Q: The target is a DUF3892 domain-containing protein from Bacillaceae.

Target sequence: MNEQETFVAVQKNHEGAIINFKTSTGRVLSYRKAMMEIENGLIANASIFSDETGECSICATSSDRSIDELPLFF

Starting nanobody, numbered sequentially along the chain: QVQLQESGGGLVQPGGSLRLSCAASGSISGIDELGWYRQAPGKQREQVATIYRSGSTDYADSVKGRFTISRDNAKNTVYLQMNSLKPEDTAVYYCNALRARSGGTFRDSWGQGTQVTVSS

The predicted pose of the binder on its target:
Amino acid sequence: MNEQETFVAVQKNHEGAIINFKTSTGRVLSYRKAMMEIENGLIANASIFSDETGECSICATSSDRSIDELPLFF
Amino acid sequence: QVQLQESGGGLVQPGGSLRLSCAASGSISGIDELGWYRQAPGKQREQVATIYRSGSTDYADSVKGRFTISRDNAKNTVYLQMNSLKPEDTAVYYCNALRARSGGTFRDSWGQGTQVTVSS
């Protein structure tokens, strides 16, 4: 069974955009690195969503909560 | 969307130096991640260097101590100084800009790429 991590907190800039993700093991990932970890199957609670227009985002895998609602870290 | 144009690639001997430039069509001061990536034939694209809005930098292990990323916000330009070049640095080098947006979305811009060839 492969070990996966979760995103447990986010850091936002002054515009309210997520710029960093903290993992369950304490790693801090930039947005691009977070996308790479998701693409490699290493994050259990997030996926990359693309709508029909091609716009992409990092999203929770559960419909019950948003990645944007995770606790903030500083 | 900012448009990106790379320049400065070319043919160089091992041990040589090149400086890549990436000119942006608009302001780069608000862009969260600016970076250089490279792709050699038959390989996946890999990160080379990133400079963050904060000014901090991150490098691939294979280029640490040899390459330096920098930015000039007044000229809307990102640079990659490449020293002590090796044949394994041969690749197409791409400039990238990532702007984070509210709601967890982002905008991603890539240049067309510039060829760097390190060969005797």
């Amino acid at each position: 069974m492969n070990e996966q991590e979760t995103f447990v907190a986010v850091q936002k800039n002054h515009e309210g955009a997520i710029i960093n993700f903290k993992t369950s093991t304490g790693r801090v990932l930039s947005y691009r690195k977070a996308m790479m970890e998701i693409e490699n199957g290493l994050i259990a609670n997030a996926s990359i969503f693309s709508d029909e227009t091609g716009e992409c985002s990092i999203c929770a895998t559960s419909s019950d909560r948003s990645i944007d609602e995770l606790p903030l870290f500083f | 969307q900012v448009q990106l144009q790379e320049s400065g690639g070319g043919l160089v001997q091992p041990g040589g130096s090149l400086r890549l430039s990436c000119a942006a069509s608009g302001s780069i001061s608000g862009i969260d991640e600016l970076g250089w990536y490279r792709q050699a034939p038959g390989k996946q694209r890999e990160q080379v260097a990133t400079i963050y809005r904060s000014g901090s930098t991150d490098y691939a292990d294979s280029v640490k101590g040899r390459f330096t990323i920098s930015r000039d916000n007044a000229k809307n330009t990102v640079y990659l100084q490449m020293n002590s070049l090796k044949p394994e640095d041969t690749a197409v080098y791409y400039c990238n800009a990532l702007r984070a947006r509210s709601g967890g979305t982002f905008r991603d811009s890539w240049g067309q790429g510039t060829q760097v060839t390190v060969s005797s």

A: All structures and binding effects discussed here are predicted by computation, not measured in a laboratory.

Q: Say we engineer E33D and R101F into the binder. Gain, loss, or no real change in binding?

A: A large predicted loss. In the starting design, E33 in CDR1 hydrogen-bonds to the backbone of target Y31 and R32, while R101 in CDR3 only grazes the target. The variant has no reliable bound structure. Aspartate may be too short to reach that backbone, though either replacement could be responsible. The starting design remains the parent sequence, on which the next step builds.

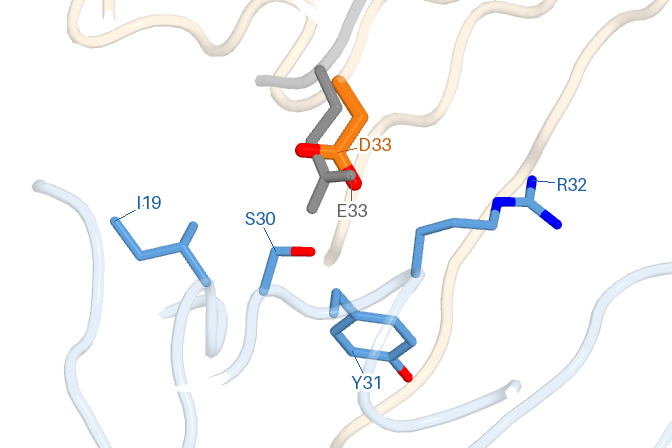
Binder E33D near target I19, S30, Y31 and R32, with the old side chain gray, the new one orange and target residues blue. In every panel, a dashed line is a polar contact in that particular model; the discussion ignores those that don't recur across predictions.

Q: Tell me whether S102R leaves the nanobody binding better or worse than the parent sequence.

A: Better, by prediction. Serine at this CDR3 position only brushes the target loop at E15, G16 and A17. Arginine hydrogen-bonds to the backbone of E15 and rests against G16, probably because its length brings a donor within reach. S102R is carried forward.

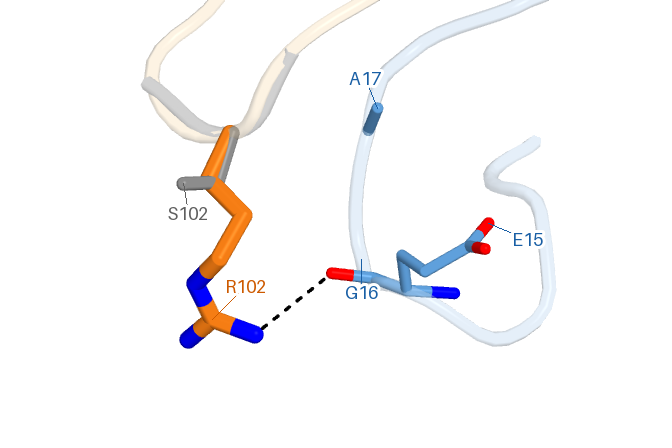
Binder S102R beside target E15, G16 and A17.

Q: Quick sanity check on E33K with R101L: gain, loss, or wash?

A: A large computed loss, with no dependable placement on the target. Lysine cannot accept backbone hydrogen bonds as binder E33 can, and leucine cannot keep the salt bridge that R101 now makes with target E55. Either could matter, and neither is kept.

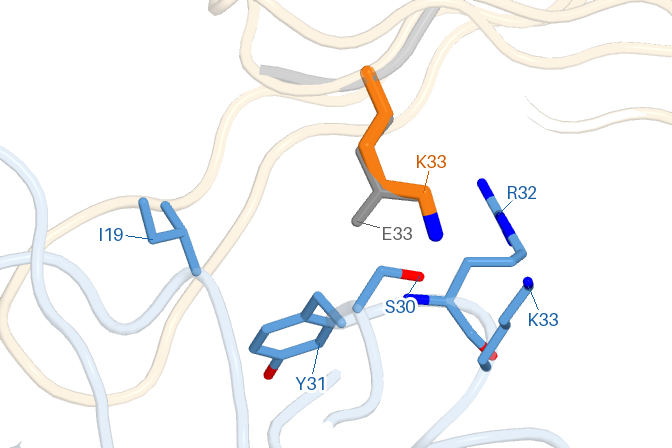
Binder E33K, laid onto the earlier design's pose, near target Y31, R32 and K33.

Q: Does the R102Y variant gain or lose affinity compared with the parent sequence?

A: It loses predicted affinity. Tyrosine only skims the target loop where arginine bonds to the E15 backbone, and binder D32 also loses its contacts with target N13 and I19. A rigid ring seems less suited to this loop than a flexible donor, so R102 stays.

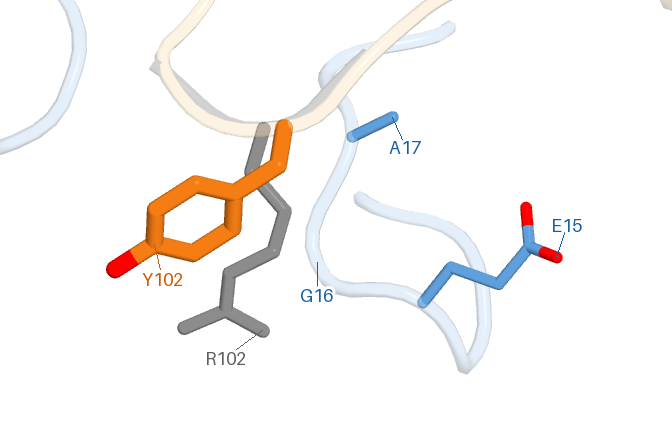
Binder R102Y beside target E15, G16 and A17.

Q: Sort D32N with E33D into one of three bins: stronger binder, weaker binder, or no change.

A: A much weaker binder is predicted, and no trustworthy complex emerges. In the parent sequence, D32 hydrogen-bonds to target N13 and lies against I19, while its neighbour E33 holds the target backbone. Both replacements look conservative, but one removes a charge and the other shortens a side chain, and CDR1 apparently cannot absorb them together. Both are dropped.

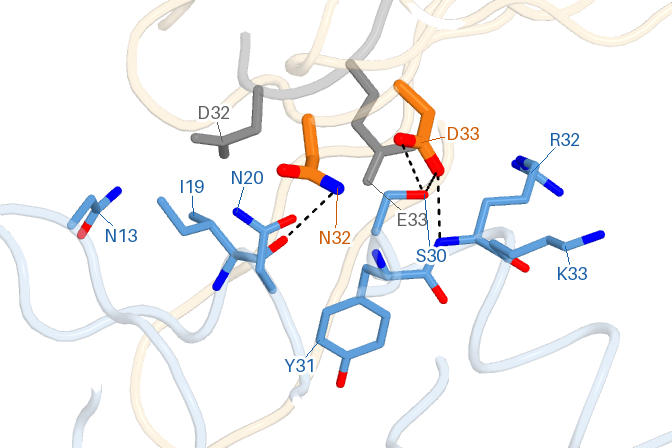
Binder D32N and E33D near target N13, I19, Y31 and R32.

Q: Would T105R with F106Y be a gain or a loss for binding?

A: A predicted gain. The contacts of these CDR3 positions stay alike: 105 leans on target S57, and 106 sits against target Y31, M35 and C56, with a main-chain hydrogen bond to C56. They therefore don't explain the gain, and neither replacement can take sole credit. Both join the parent sequence.

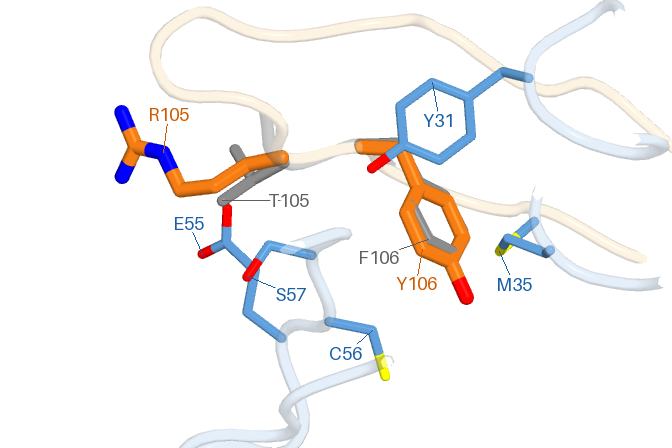
Binder T105R and F106Y with target Y31, M35, E55, C56 and S57.

Q: Say we put in G104I and R105L. Gain, loss, or no real change?

A: A large modelled loss. The backbone of binder G104 hydrogen-bonds to target Y31 and I58. Isoleucine adds packing against target I18, S57 and D68 but gives up the I58 bond, and leucine at 105 hardly reaches S57. Binder G103 gains backbone bonds to target G16 and I18, while D32 loses its contacts. This suggests an unfavourable shift in how the binder sits, and the pair is discarded.

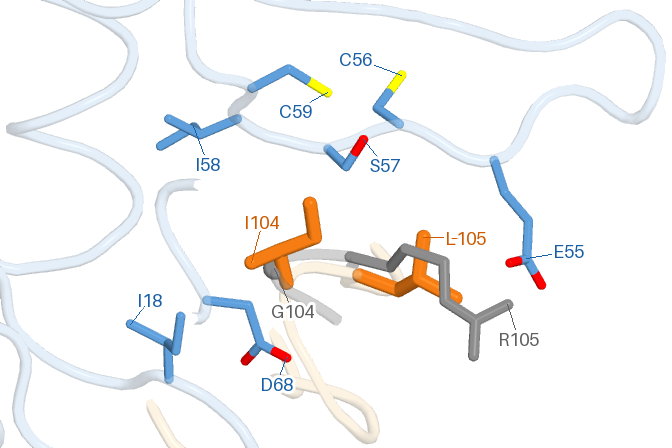
Binder G104I and R105L near target I18, S57, I58 and D68.

Q: Tell me whether L98Y with R101E leaves binding better or worse.

A: Far worse in the prediction, with no convincing bound arrangement. L98 in CDR3 nestles against target Y31 and R32, where tyrosine may be too bulky. R101E also puts a like charge in place of the salt bridge to target E55. This step cannot separate the two effects, and the parent sequence stands.

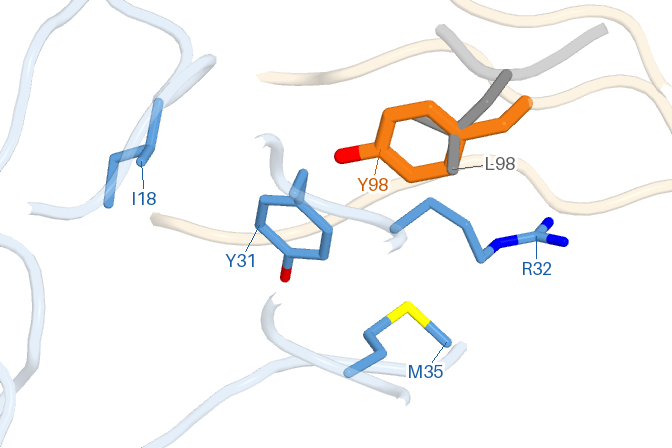
Binder L98Y near target I18, Y31, R32 and M35.

Q: Quick check on G104V alone: gain, loss, or wash?

A: A large predicted loss. Valine keeps glycine's backbone bonds and adds contact with target I18, S57, I58, I67 and D68, and binder G103 gains backbone bonds too. However, binder D32 lets go of target N13 and I19, and R105 leaves target S57. Making room for a side chain here appears to cost contacts elsewhere, so glycine stays.

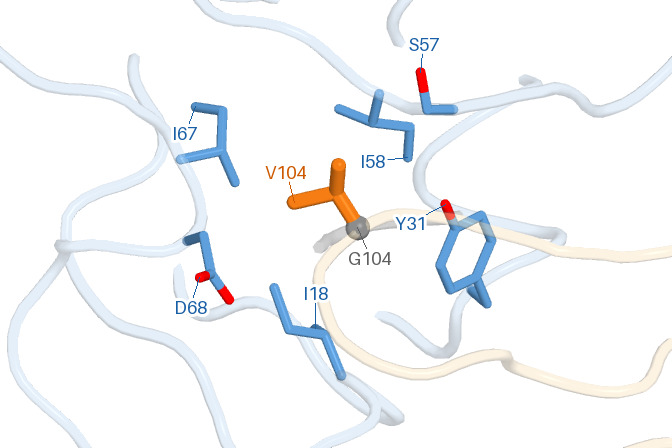
Binder G104V among target I18, S57, I58, I67 and D68.

Q: Explain whether the D32T variant gains or loses affinity.

A: It loses affinity in the model. Threonine makes only glancing contact with target N13, without aspartate's hydrogen bond or its packing against I19. Framework residue Y37 picks up contact with target R32, apparently too little to compensate. The carboxylate seems the better partner for the N13 amide, and D32 is retained.

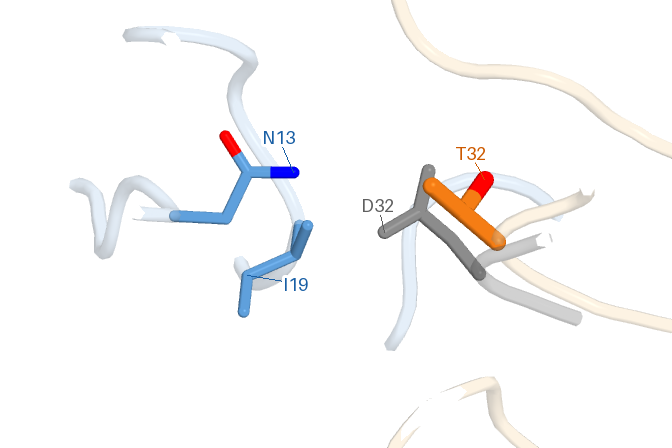
Binder D32T beside target N13 and I19.

Q: Which bin does A100K belong in: stronger binder, weaker binder, or no change?

A: A much weaker binder, as computed. A100 in CDR3 lightly touches target A17, I18 and I19, and the lysine variant cannot be placed with confidence. A long, charged side chain may be hard to accommodate beside that nonpolar stretch. Alanine stays.

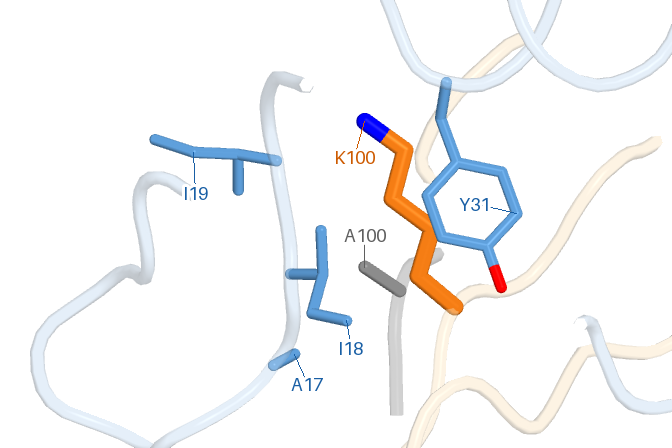
Binder A100K near target A17, I18, I19 and Y31.

Q: Would D108Q be a gain or a loss?

A: A large predicted loss. D108 in CDR3 forms a salt bridge with target R32, which glutamine reduces to a hydrogen bond. Binder Y37 adds a hydrogen bond and packing with the same arginine, yet these don't make up for it. The negative charge itself probably matters, and D108 is kept.

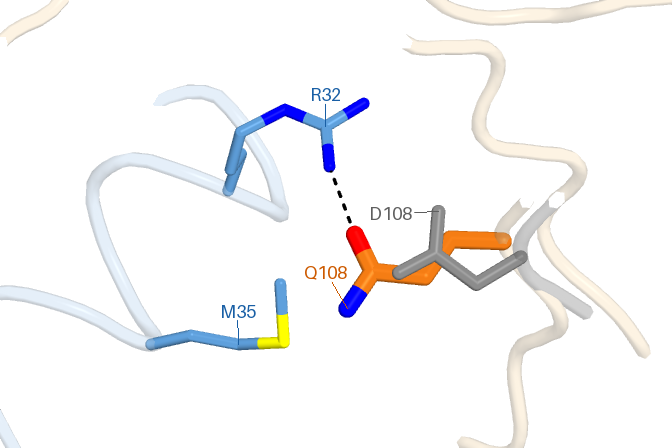
Binder D108Q with target R32 and M35.

Q: Say we engineer in G104W. Gain, loss, or no real change?

A: A predicted loss, though milder than with valine. Tryptophan preserves glycine's backbone bonds and reaches a hydrophobic group of target residues: V10, I18, F21, I58, I67 and L70. Binder L98 also gains contact with target M35, but D32 again comes away from N13 and I19. Burying the ring may repay part of the cost of replacing glycine. The parent sequence is unchanged.

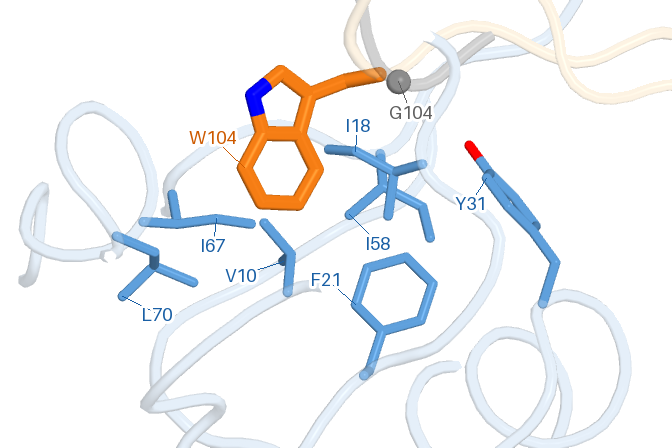
Binder G104W among target V10, I18, F21, I58, I67 and L70.

Q: Does L98N with R101F leave binding better or worse than the parent sequence?

A: Far worse, by prediction, and without a credible bound structure. Asparagine puts a polar amide where leucine lies against target Y31 and R32, and phenylalanine cannot form arginine's salt bridge to target E55. The share of each is unknown, and neither goes forward.

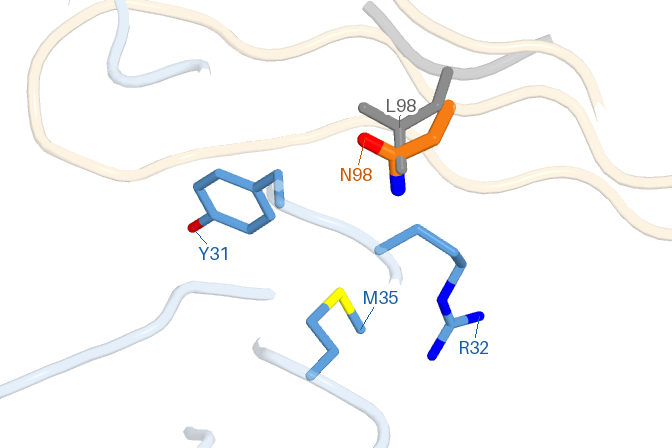
Binder L98N near target Y31, R32 and M35.

Q: Quick sanity check on L98M with G104Y: gain, loss, or wash?

A: A large computed loss, with no settled position for the binder. Methionine stays hydrophobic but changes the shape offered to target Y31 and R32, while tyrosine adds a ring where glycine bonds through its backbone. The other replacements at 104 make tyrosine a plausible cause, without clearing methionine. Both are set aside.

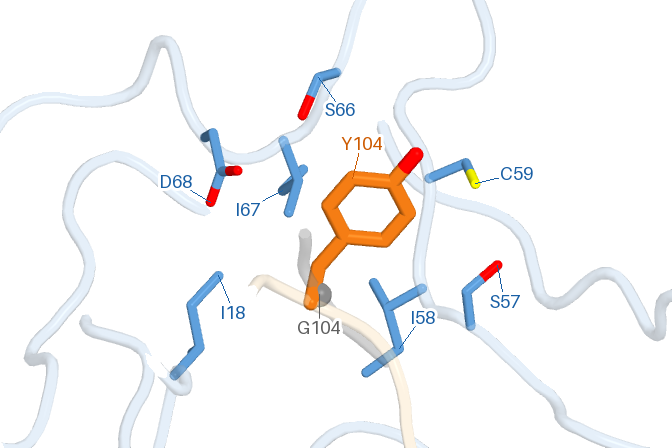
Binder G104Y near target I18, S57, I58, I67 and D68.

Q: Explain whether the variant with R99L and A100M gains or loses affinity.

A: It loses predicted affinity. In CDR3, R99 only brushes target E15, and leucine there makes no lasting contact. Methionine at 100 settles against target I19 and Y31, doing more than alanine does. These contacts don't readily explain the loss. The parent sequence keeps R99 and A100.

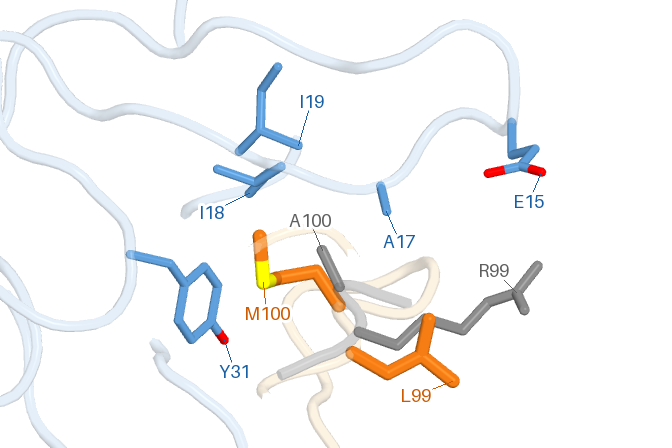
Binder R99L and A100M near target E15, I19 and Y31.

Q: Sort R105N with Y106R: stronger binder, weaker binder, or no change?

A: A much weaker binder is expected, and its bound structure is uncertain. Asparagine shortens the side chain that rests on target S57, and arginine replaces the ring lying against target Y31, M35 and C56. That largely nonpolar patch probably suits a ring better than a flexible cation, though the two replacements are not separated here. Neither is adopted.

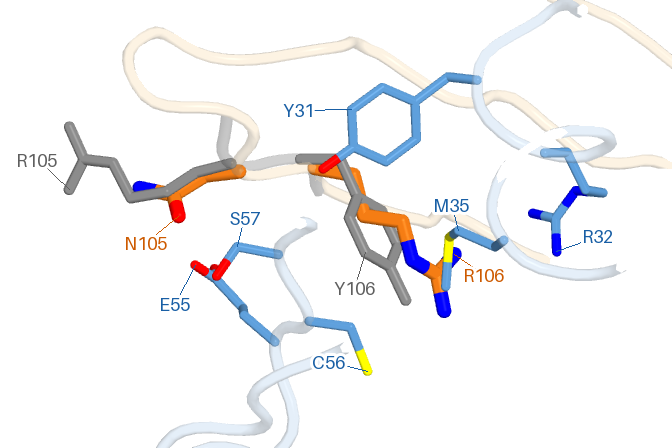
Binder R105N and Y106R with target Y31, M35, C56 and S57.

Q: Would R101E with Y106H be a gain or a loss?

A: A predicted gain. Histidine keeps tyrosine's packing against target Y31, M35 and C56 and its backbone bond to C56, and adds a hydrogen bond to Y31. Glutamate at 101 gives up the salt bridge to target E55 and only grazes A17 and I18, but binder R105 pairs with E55 in this design. Binder Y37 also gains contact with target R32.

The compact polar ring may help, although neither replacement is tested alone. Since R101E is tolerated here, L98Y looks the likelier cause of their earlier joint loss. R101E and Y106H are both kept.

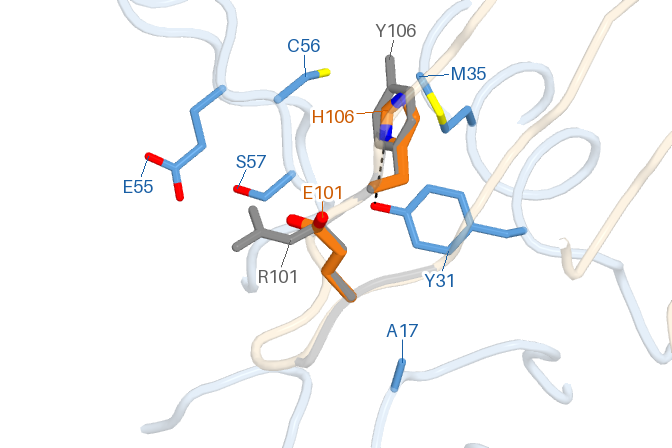
Binder R101E and Y106H with target A17, Y31, M35, E55 and C56.

Q: Which design comes out best overall?

A: The one from that step, which differs from the start by R101E, S102R, T105R and F106H, all in CDR3. It is predicted to bind far better than the starting nanobody, with moderate confidence in the modelled interface.

Final sequence: QVQLQESGGGLVQPGGSLRLSCAASGSISGIDELGWYRQAPGKQREQVATIYRSGSTDYADSVKGRFTISRDNAKNTVYLQMNSLKPEDTAVYYCNALRAERGGRHRDSWGQGTQVTVSS

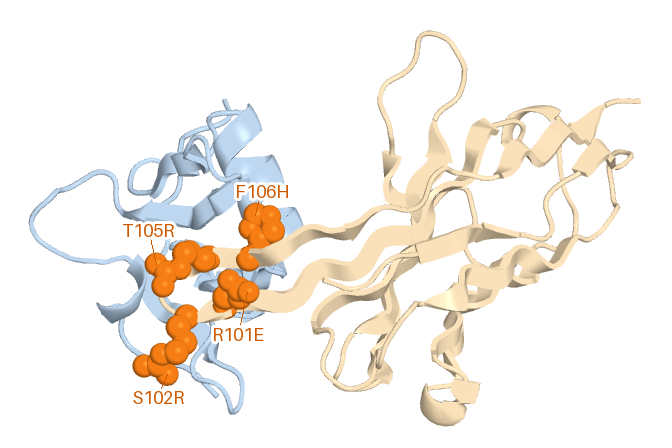
The whole final complex, with the target pale blue, the binder pale orange and side chains that differ from the start as orange spheres.

Q: What does this target want from a binder?

A: The predictions favour a binder that surrounds target Y31 and R32, with glutamate at 33 for their backbone, leucine at 98 for packing and aspartate at 108 for the arginine's charge. They also favour aspartate at binder position 32, facing target N13. Binder Y37, Y52, R53, D58 and N96 make further contacts, but no step tests them.

Along CDR3, the preferred pattern is arginine at 102 to reach the target's E15 backbone, glycine at 104, arginine at 105 beside target E55 and S57, and a ring at 106, which is histidine in the best design. The evidence for 105 and 106 comes only from paired replacements, and position 101 need not stay positive.

The predictions argue against neutralising D108, placing lysine at 100 or disturbing the CDR1 acids. They also disfavour every side chain tried at 104, where extra local packing repeatedly comes with lost contacts in CDR1.